Editing a minibinder against a CopG family regulator

The target was a CopG family transcriptional regulator from Candidatus Bathyarchaeota archaeon.

Target sequence: MAHSLTELMFEVEKAEPARVLSETRTIRLEGDILLKLEELANQENVSISFIINKALRRHVEWEIYAEKFGFMMAFTSKMRRIFESLTDAEARELGSQSAENEYSEFINFWFKKIDFDTTVKALELLGSEYARSFKFEHSFDGSMHTIIFKHDRGPRTSAYYAEMAKVLFNRLNLKVDTVESDQQVTITVRN

Starting minibinder: GVEFRIPPSMSDEETAEALYRAYVRSDDPEVRAEGLRVFARFMRERNKILVSRGGKYFLEPRPQ

A model of the two together, with the target as the first chain:
């Protein structure tokens, strides 16, 4: 008979990030920029302040680091055509090489160490509205981590991501399995 | 020592996130082992899994 009377002691921290007090500062905006911001705020039905803060947050959290690391923009349709030109084996080889080089360097650059938590955080960042590489989801059921990439670039891109993920987690000595479809990779990692 | 309980006002989602962050991901092997056991029981009792999406946590039905 399982007893549920054992209480788990733990400190419960508020699920909120550290609060940052807002402040007001007066700045002078160039007139053409202000007009564009007003038009955008009207189109999106938000305040100009919301637009400005969102842009500044993207800049300080992403753009300054992405530029330094060496990210570039590319057409989604072009990337799709490039991956469609690869064989399955070529896509997987590229995935392996990227994991050993670009992704490992990215994880260390951004999070200062390479372990399970920082690897997952890096993949989440790549799936964020900043990097927009794919849609990202992570779940944990108590024994198995499930990570899902959803994208729009076809089965060779899925093969690329699957192999990349295998290499990243295998290098951490974690058992990993993948399931691929045309637009999705499901990655399972045993805890 | 005084034992602390999970506050009664915490939702299941808040509780699951707290267990995950504080215990399942603990650097202390003994805390982690106990945390995993409690977390797994919490999930099984509710037939749920913990999902992180867009930087937020949700409890969702266990996939079939």
């Amino acid at each position: 008979m399982a007893h549920s009377l054992t209480e788990l002691m733990f400190e419960v921290e508020k699920a909120e990030p550290a609060r940052v007090l807002s402040e007001t500062r007066t700045i002078r905006l160039e007139g053409d920029i202000l007009l564009k911001l007003e038009e955008l705020a009207n189109q999106e039905n938000v305040s100009i302040s919301f637009i400005i803060n969102k842009a500044l947050r993207r800049h300080v959290e992403w753009e300054i680091y992405a530029e330094k690391f060496g990210f570039m923009m590319a057409f989604t349709s072009k990337m799709r055509r490039i991956f469609e030109s690869l064989t399955d084996a070529e896509a997987r080889e590229l995935g392996s090489q990227s994991a050993e080089n670009e992704y490992s360097e990215f994880i260390n650059f951004w999070f200062k160490k390479i372990d399970f938590d920082t690897t997952v955080k890096a993949l989440e960042l790549l799936g964020s509205e900043y990097a927009r590489s794919f849609k990202f989801e992570h779940s944990f059921d108590g024994s198995m981590h499930t990570i899902i990439f959803k994208h729009d670039r076809g089965p060779r891109t899925s093969a690329y991501y699957a192999e990349m993920a295998k290499v990243l987690f295998n290098r951490l000595n974690l058992k990993v399995d993948t399931v691929e479809s045309d637009q999705q990779v499901t990655i399972t990692v045993r805890n | 020592g005084v034992e602390f309980r999970i506050p009664p006002s915490m939702s299941d989602e808040e509780t699951a996130e707290a267990l995950y962050r504080a215990y399942v991901r603990s650097d202390d092997p003994e805390v982690r082992a106990e945390g995993l056991r409690v977390f797994a029981r919490f999930m099984r009792e509710r037939n749920k899994i913990l999902v992180s999406r867009g930087g937020k946590y949700f409890l969702e039905p266990r996939p079939q």

The structures and the effect of each edit were inferred from computer predictions, not measured.

When it came to Y23L+V51A, predicted binding got worse than in the starting design, which remained the baseline. In the binder's first helix, Y23 had rested against target L8 and M9, while V51 on its second strand had touched target E137 and S139. With both side chains shortened, the binder could no longer be placed reliably. Lost packing was a plausible cause, though either edit could have been responsible.

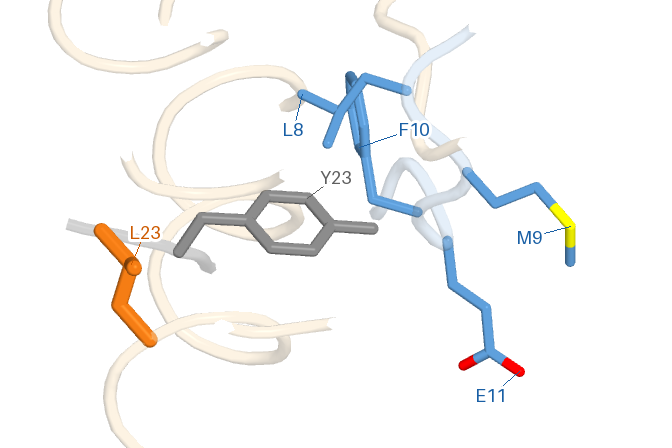
Y23L laid onto the earlier pose near target L8, M9, F10 and E11, with the old side chain gray, the new one orange and target residues blue. Throughout, dashed lines are the polar contacts of just the one model drawn; the text follows the consensus of the predictions, so the two can differ.

R37E+R53S was a probable impairment to predicted binding. Binder R37, in the second helix, had no lasting contact with the target, but R53 on the second strand had formed a salt bridge with target E137. Serine is too short and lacks the charge to replace it. That may have mattered, but the design had no dependable pose, and the charge reversal at 37 could also have contributed.

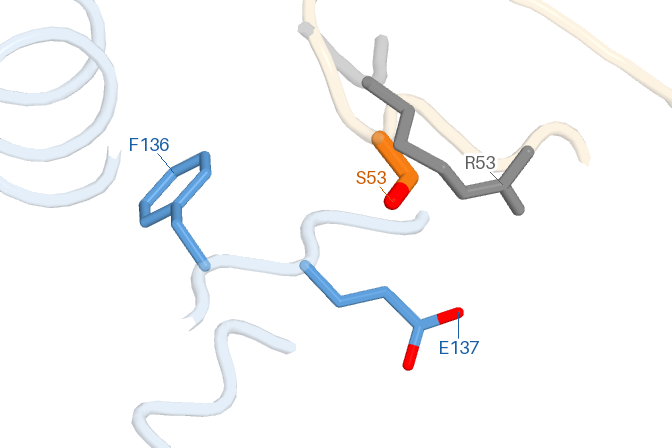
R53S beside target F136 and E137.

R41E seemed neutral for modelled binding. This position in the binder's second helix made no consistent target contact as either arginine or glutamate, which probably explained why it tolerated a reversed charge. The edit was not kept.

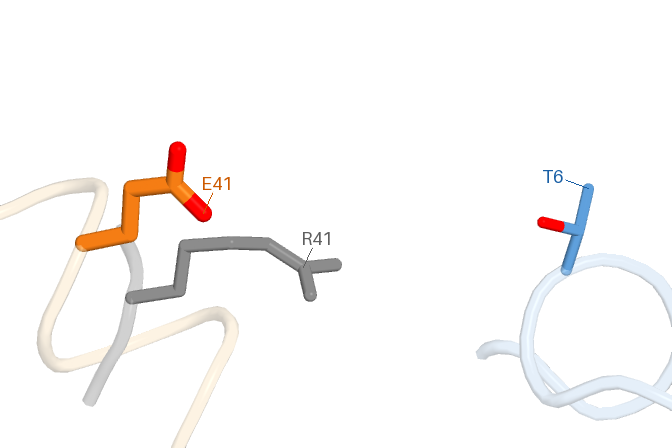
R41E with target T6.

Y23R+L50F pushed predicted binding downward and left the binder's placement uncertain. A flexible, charged side chain replaced the ring that had lain against target L8 and M9. On the second strand, binder L50 had shared a backbone hydrogen bond with target F140, which phenylalanine could in principle also make. That cast more suspicion on Y23R, although this design could not separate the two.

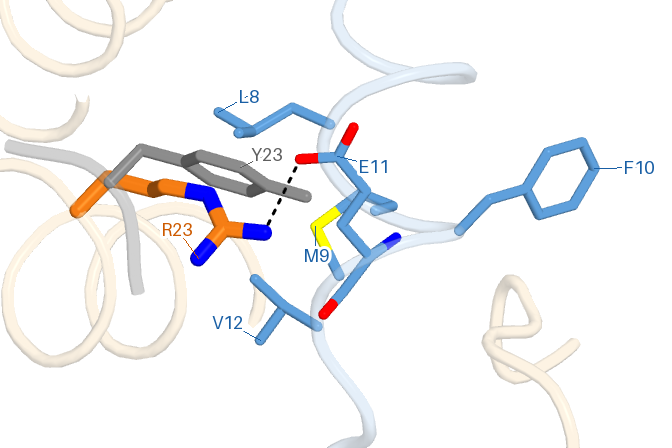
Y23R alongside target L8 through V12.

With F39L, predicted affinity improved greatly over the baseline. The phenylalanine in the binder's second helix had touched target F140 and G142, whereas leucine touched only F140, and the pose shifted. Binder Y23 left target L8 for F140, binder V24 moved from target F140 to F116 and D117, and binder R25 lost target F116. A smaller side chain that was still hydrophobic may have let the helices settle more comfortably around F140. This design became the baseline.

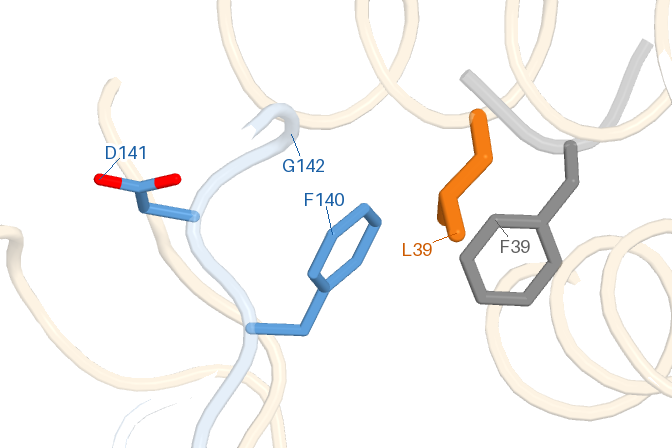
F39L beside target F140, D141 and G142.

The A22H change hurt predicted binding badly. Alanine in the binder's first helix had made no steady contact, while histidine reached target V12 and hydrogen-bonded to target E16. But the binder moved: its Y23 traded target F140 for L8 and V12, and its V24 returned from target F116 and D117 to F140. Making room for the larger side chain apparently undid much of the arrangement that came with F39L, at a cost the new contacts could not repay.

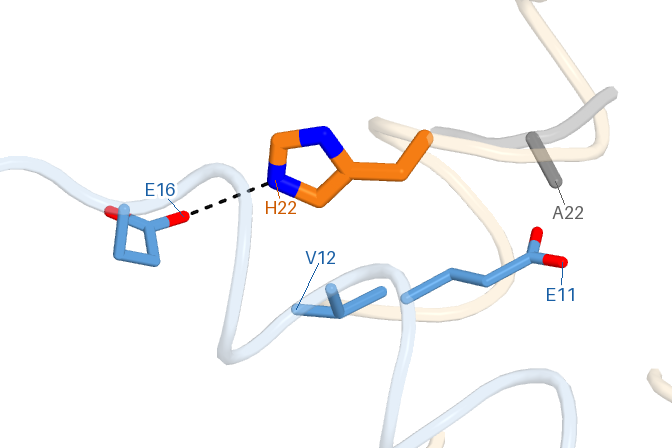
A22H with target E11, V12 and E16.

When it came to P7L+L19I, computed binding got far worse. Neither binder position, 7 in a loop or 19 in the first helix, held a target contact before or after. Elsewhere, binder V51 and R53 picked up target E137, and binder V24 lost target F116. These contacts did not explain so large a drop. Removing a rigid proline and putting a beta-branched residue in a helix might have disturbed the binder's own shape.

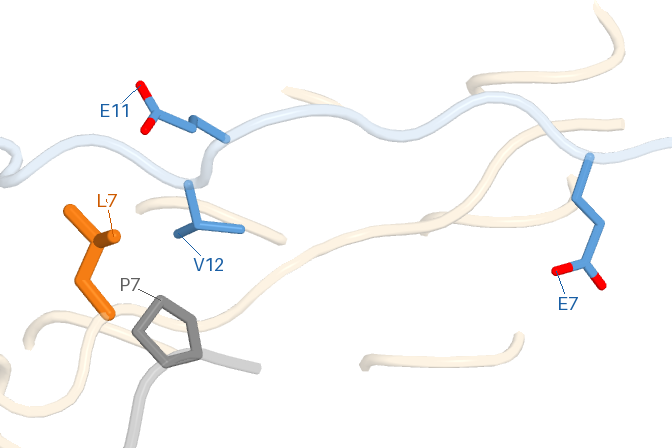
P7L with target E7, E11 and V12.

Y20E+I49K was a probable impairment, and a large one, in the predictions. Binder Y20 in the first helix had packed against target F140 and H145, and I49 on the second strand against target D141. Once both were charged, no reliable pose emerged. Glutamate is a poor substitute for a broad ring lying against other rings, but either edit might have done damage.

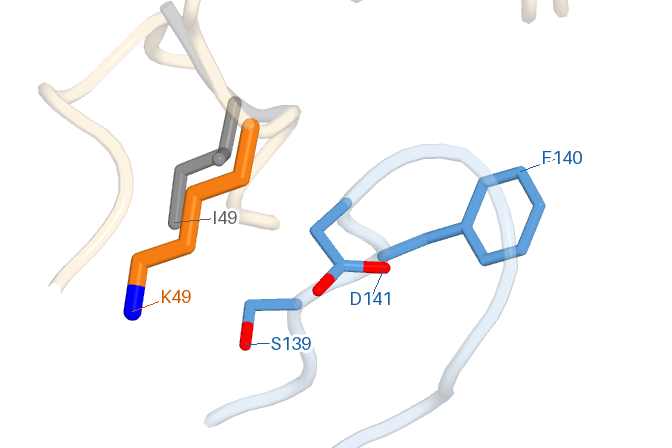
I49K, from Y20E+I49K, near target S139, F140 and D141.

I49K alone seemed to hurt predicted binding. Lysine kept the contact with target D141 and added S139, while binder R62 also came against D141. Yet the lysine formed no salt bridge with that aspartate, so it may have sacrificed isoleucine's preference for strands with little in return. The drop was milder than with Y20E+I49K, suggesting that losing Y20 had carried its own cost.

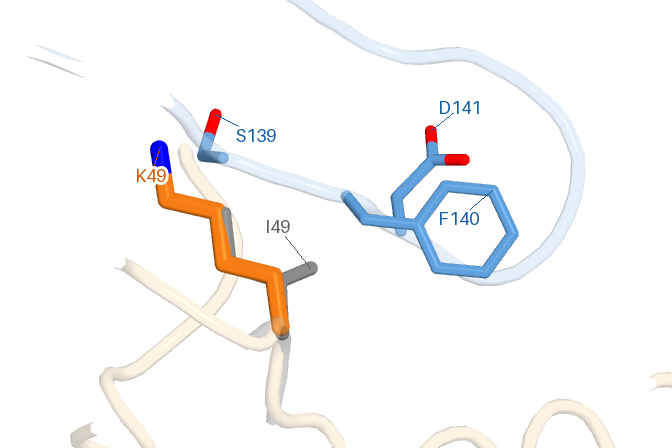
I49K near target S139, F140 and D141.

Y23R, now alone on the F39L baseline, pushed expected binding sharply downward. Tyrosine had leaned on target F140, but arginine found no stable partner. The pose shifted, bringing binder M10 against target M9 and binder L19 against target L5 and L8. Meanwhile, binder V24 lost target F116, and binder G55 lost its backbone hydrogen bond to target E124. Together with the earlier leucine and arginine designs, this suggested that the tyrosine ring helped hold the binder in place.

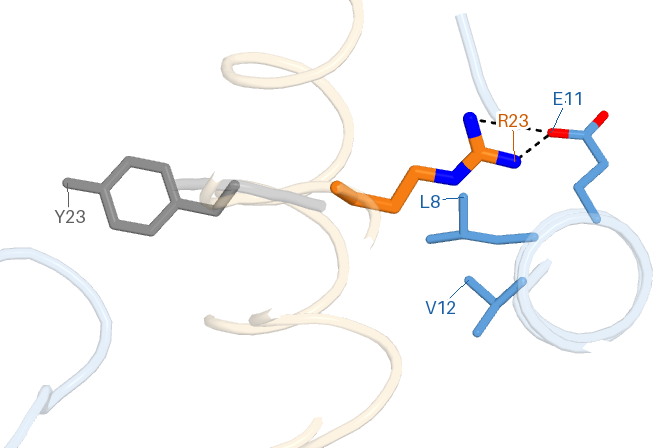
Y23R with target L8, E11 and V12, the old binder laid onto the new pose.

With V24A+D27E, predicted affinity improved over the baseline. Valine in the binder's first helix had pressed against target F116 and D117, while alanine only grazed D117. Loop position 27 had no regular target contact with either acid. Elsewhere, binder Y23 gained packing and a hydrogen bond with target N191, and binder V51 met target E137. Trimming position 24 may have let its neighbor Y23 sit better, though neither edit was tested alone. Both were carried forward.

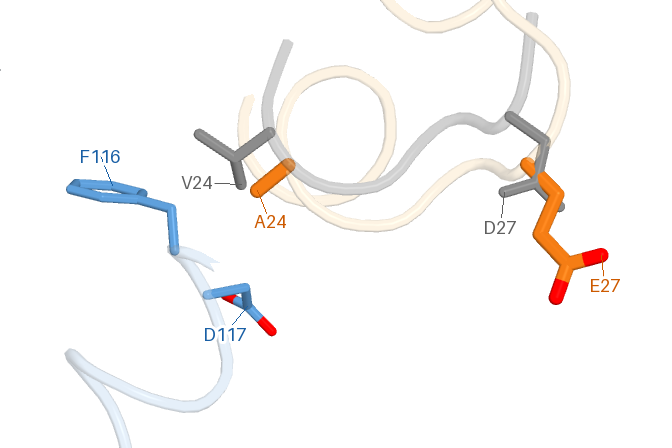
V24A+D27E with target F116 and D117.

The G1E change hurt modelled binding. The binder's first residue kept its backbone hydrogen bond with target L8 and added one with target T6, so the contacts did not account for the loss. Glycine's flexibility or lack of a charged side chain may have suited this end of the binder better.

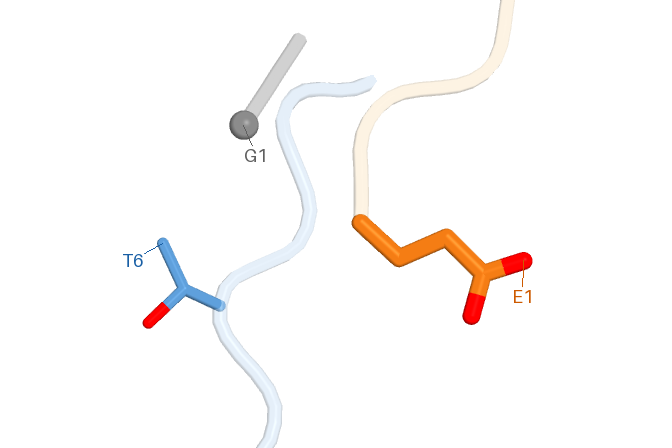
G1E near target T6, the old binder laid onto the new pose.

As for L39I+L50I, predicted binding got worse. Both binder positions still met target F140, 39 through packing and 50 through the backbone. However, binder Y23 lost its hydrogen bond to target H145 and its packing against N191, and binder M10 lost target V12. New contacts, including a salt bridge from binder E27 to target K113, did not compensate. Isoleucine branches closer to the backbone than leucine, and that difference at either site may have nudged the interface out of alignment.

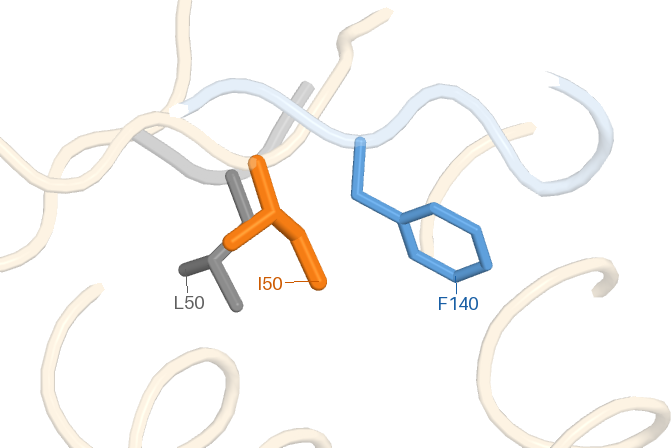
L50I beside target F140.

M43L+L50Y was a probable wash for predicted binding. In the binder's second helix, leucine touched target F140 and D141 as methionine had. Tyrosine at 50 preserved the backbone bond to F140, consistent with an interaction that needs no particular side chain. Added packing of binder A40 on target G142 and binder R53 on target E137 brought no clear benefit, and the baseline stayed.

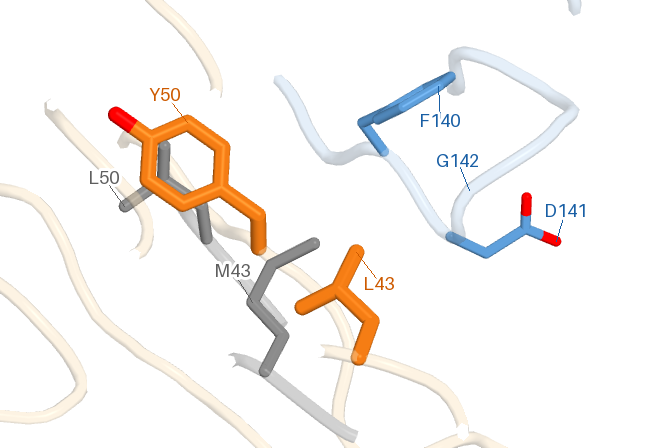
M43L+L50Y with target F140, D141 and G142.

A40R+S52R seemed to help predicted binding. Alanine in the binder's second helix had only brushed target G142, whereas arginine lay against it and hydrogen-bonded to its backbone. On the second strand, R52 replaced serine's hydrogen bond to target E124 with a salt bridge and packing, while keeping the backbone bond to target H138. Binder A18 and R25 also gained target V12 and K121 respectively, and binder M43 lost target F140. Both arginines plausibly profited from their reach toward oxygen atoms, but their shares could not be separated. Both were kept.

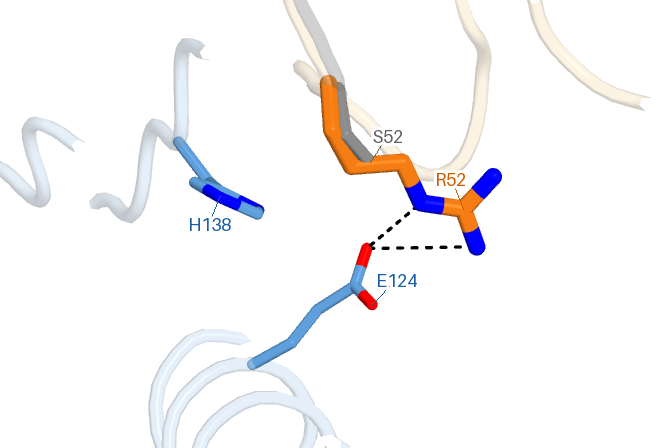
S52R beside target E124 and H138.

The best design overall carried V24A+D27E+F39L+A40R+S52R and was predicted to bind far better than the start, with a confidently modelled interface.

Final sequence: GVEFRIPPSMSDEETAEALYRAYARSEDPEVRAEGLRVLRRFMRERNKILVRRGGKYFLEPRPQ

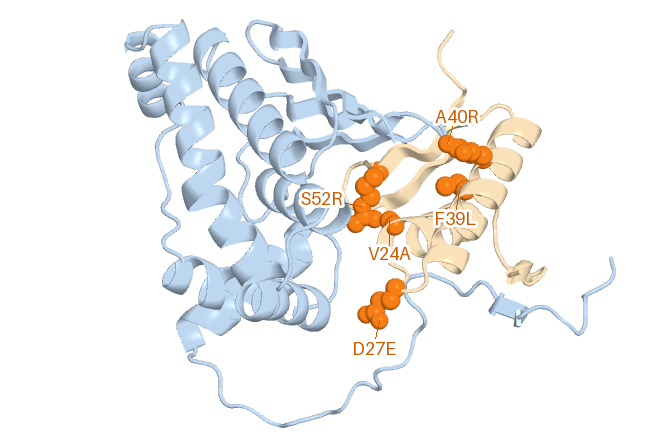
The whole final complex, with the target pale blue, the binder pale orange and side chains that differ from the start as orange spheres.

The predictions favored a binder that surrounded target F140 with aromatic and hydrophobic side chains, here Y20, Y23, L36 and L39. Leucine in place of phenylalanine at 39 was the clearest single gain, and tyrosine at 23 offered both a ring for packing and hydrogen bonds to target H145 and N191. Backbone pairing supported this patch: binder positions 50 and 52 bonded to target F140 and H138, while binder E3 and R5 ran along target L8, F10 and V12.

Around that center, the predictions favored arginines at binder 40 and 52 as a pair, reaching target G142 and E124, and a small alanine at 24 together with glutamate at 27. They preferred isoleucine to lysine at 49, and the best design retained binder R53 opposite target E137. They disfavored arginine at 23, histidine at 22, glutamate at 1 and probably at 20, and the combinations P7L+L19I and L39I+L50I. An added contact did not ensure better predicted binding, particularly when the fit around target F140 was disturbed.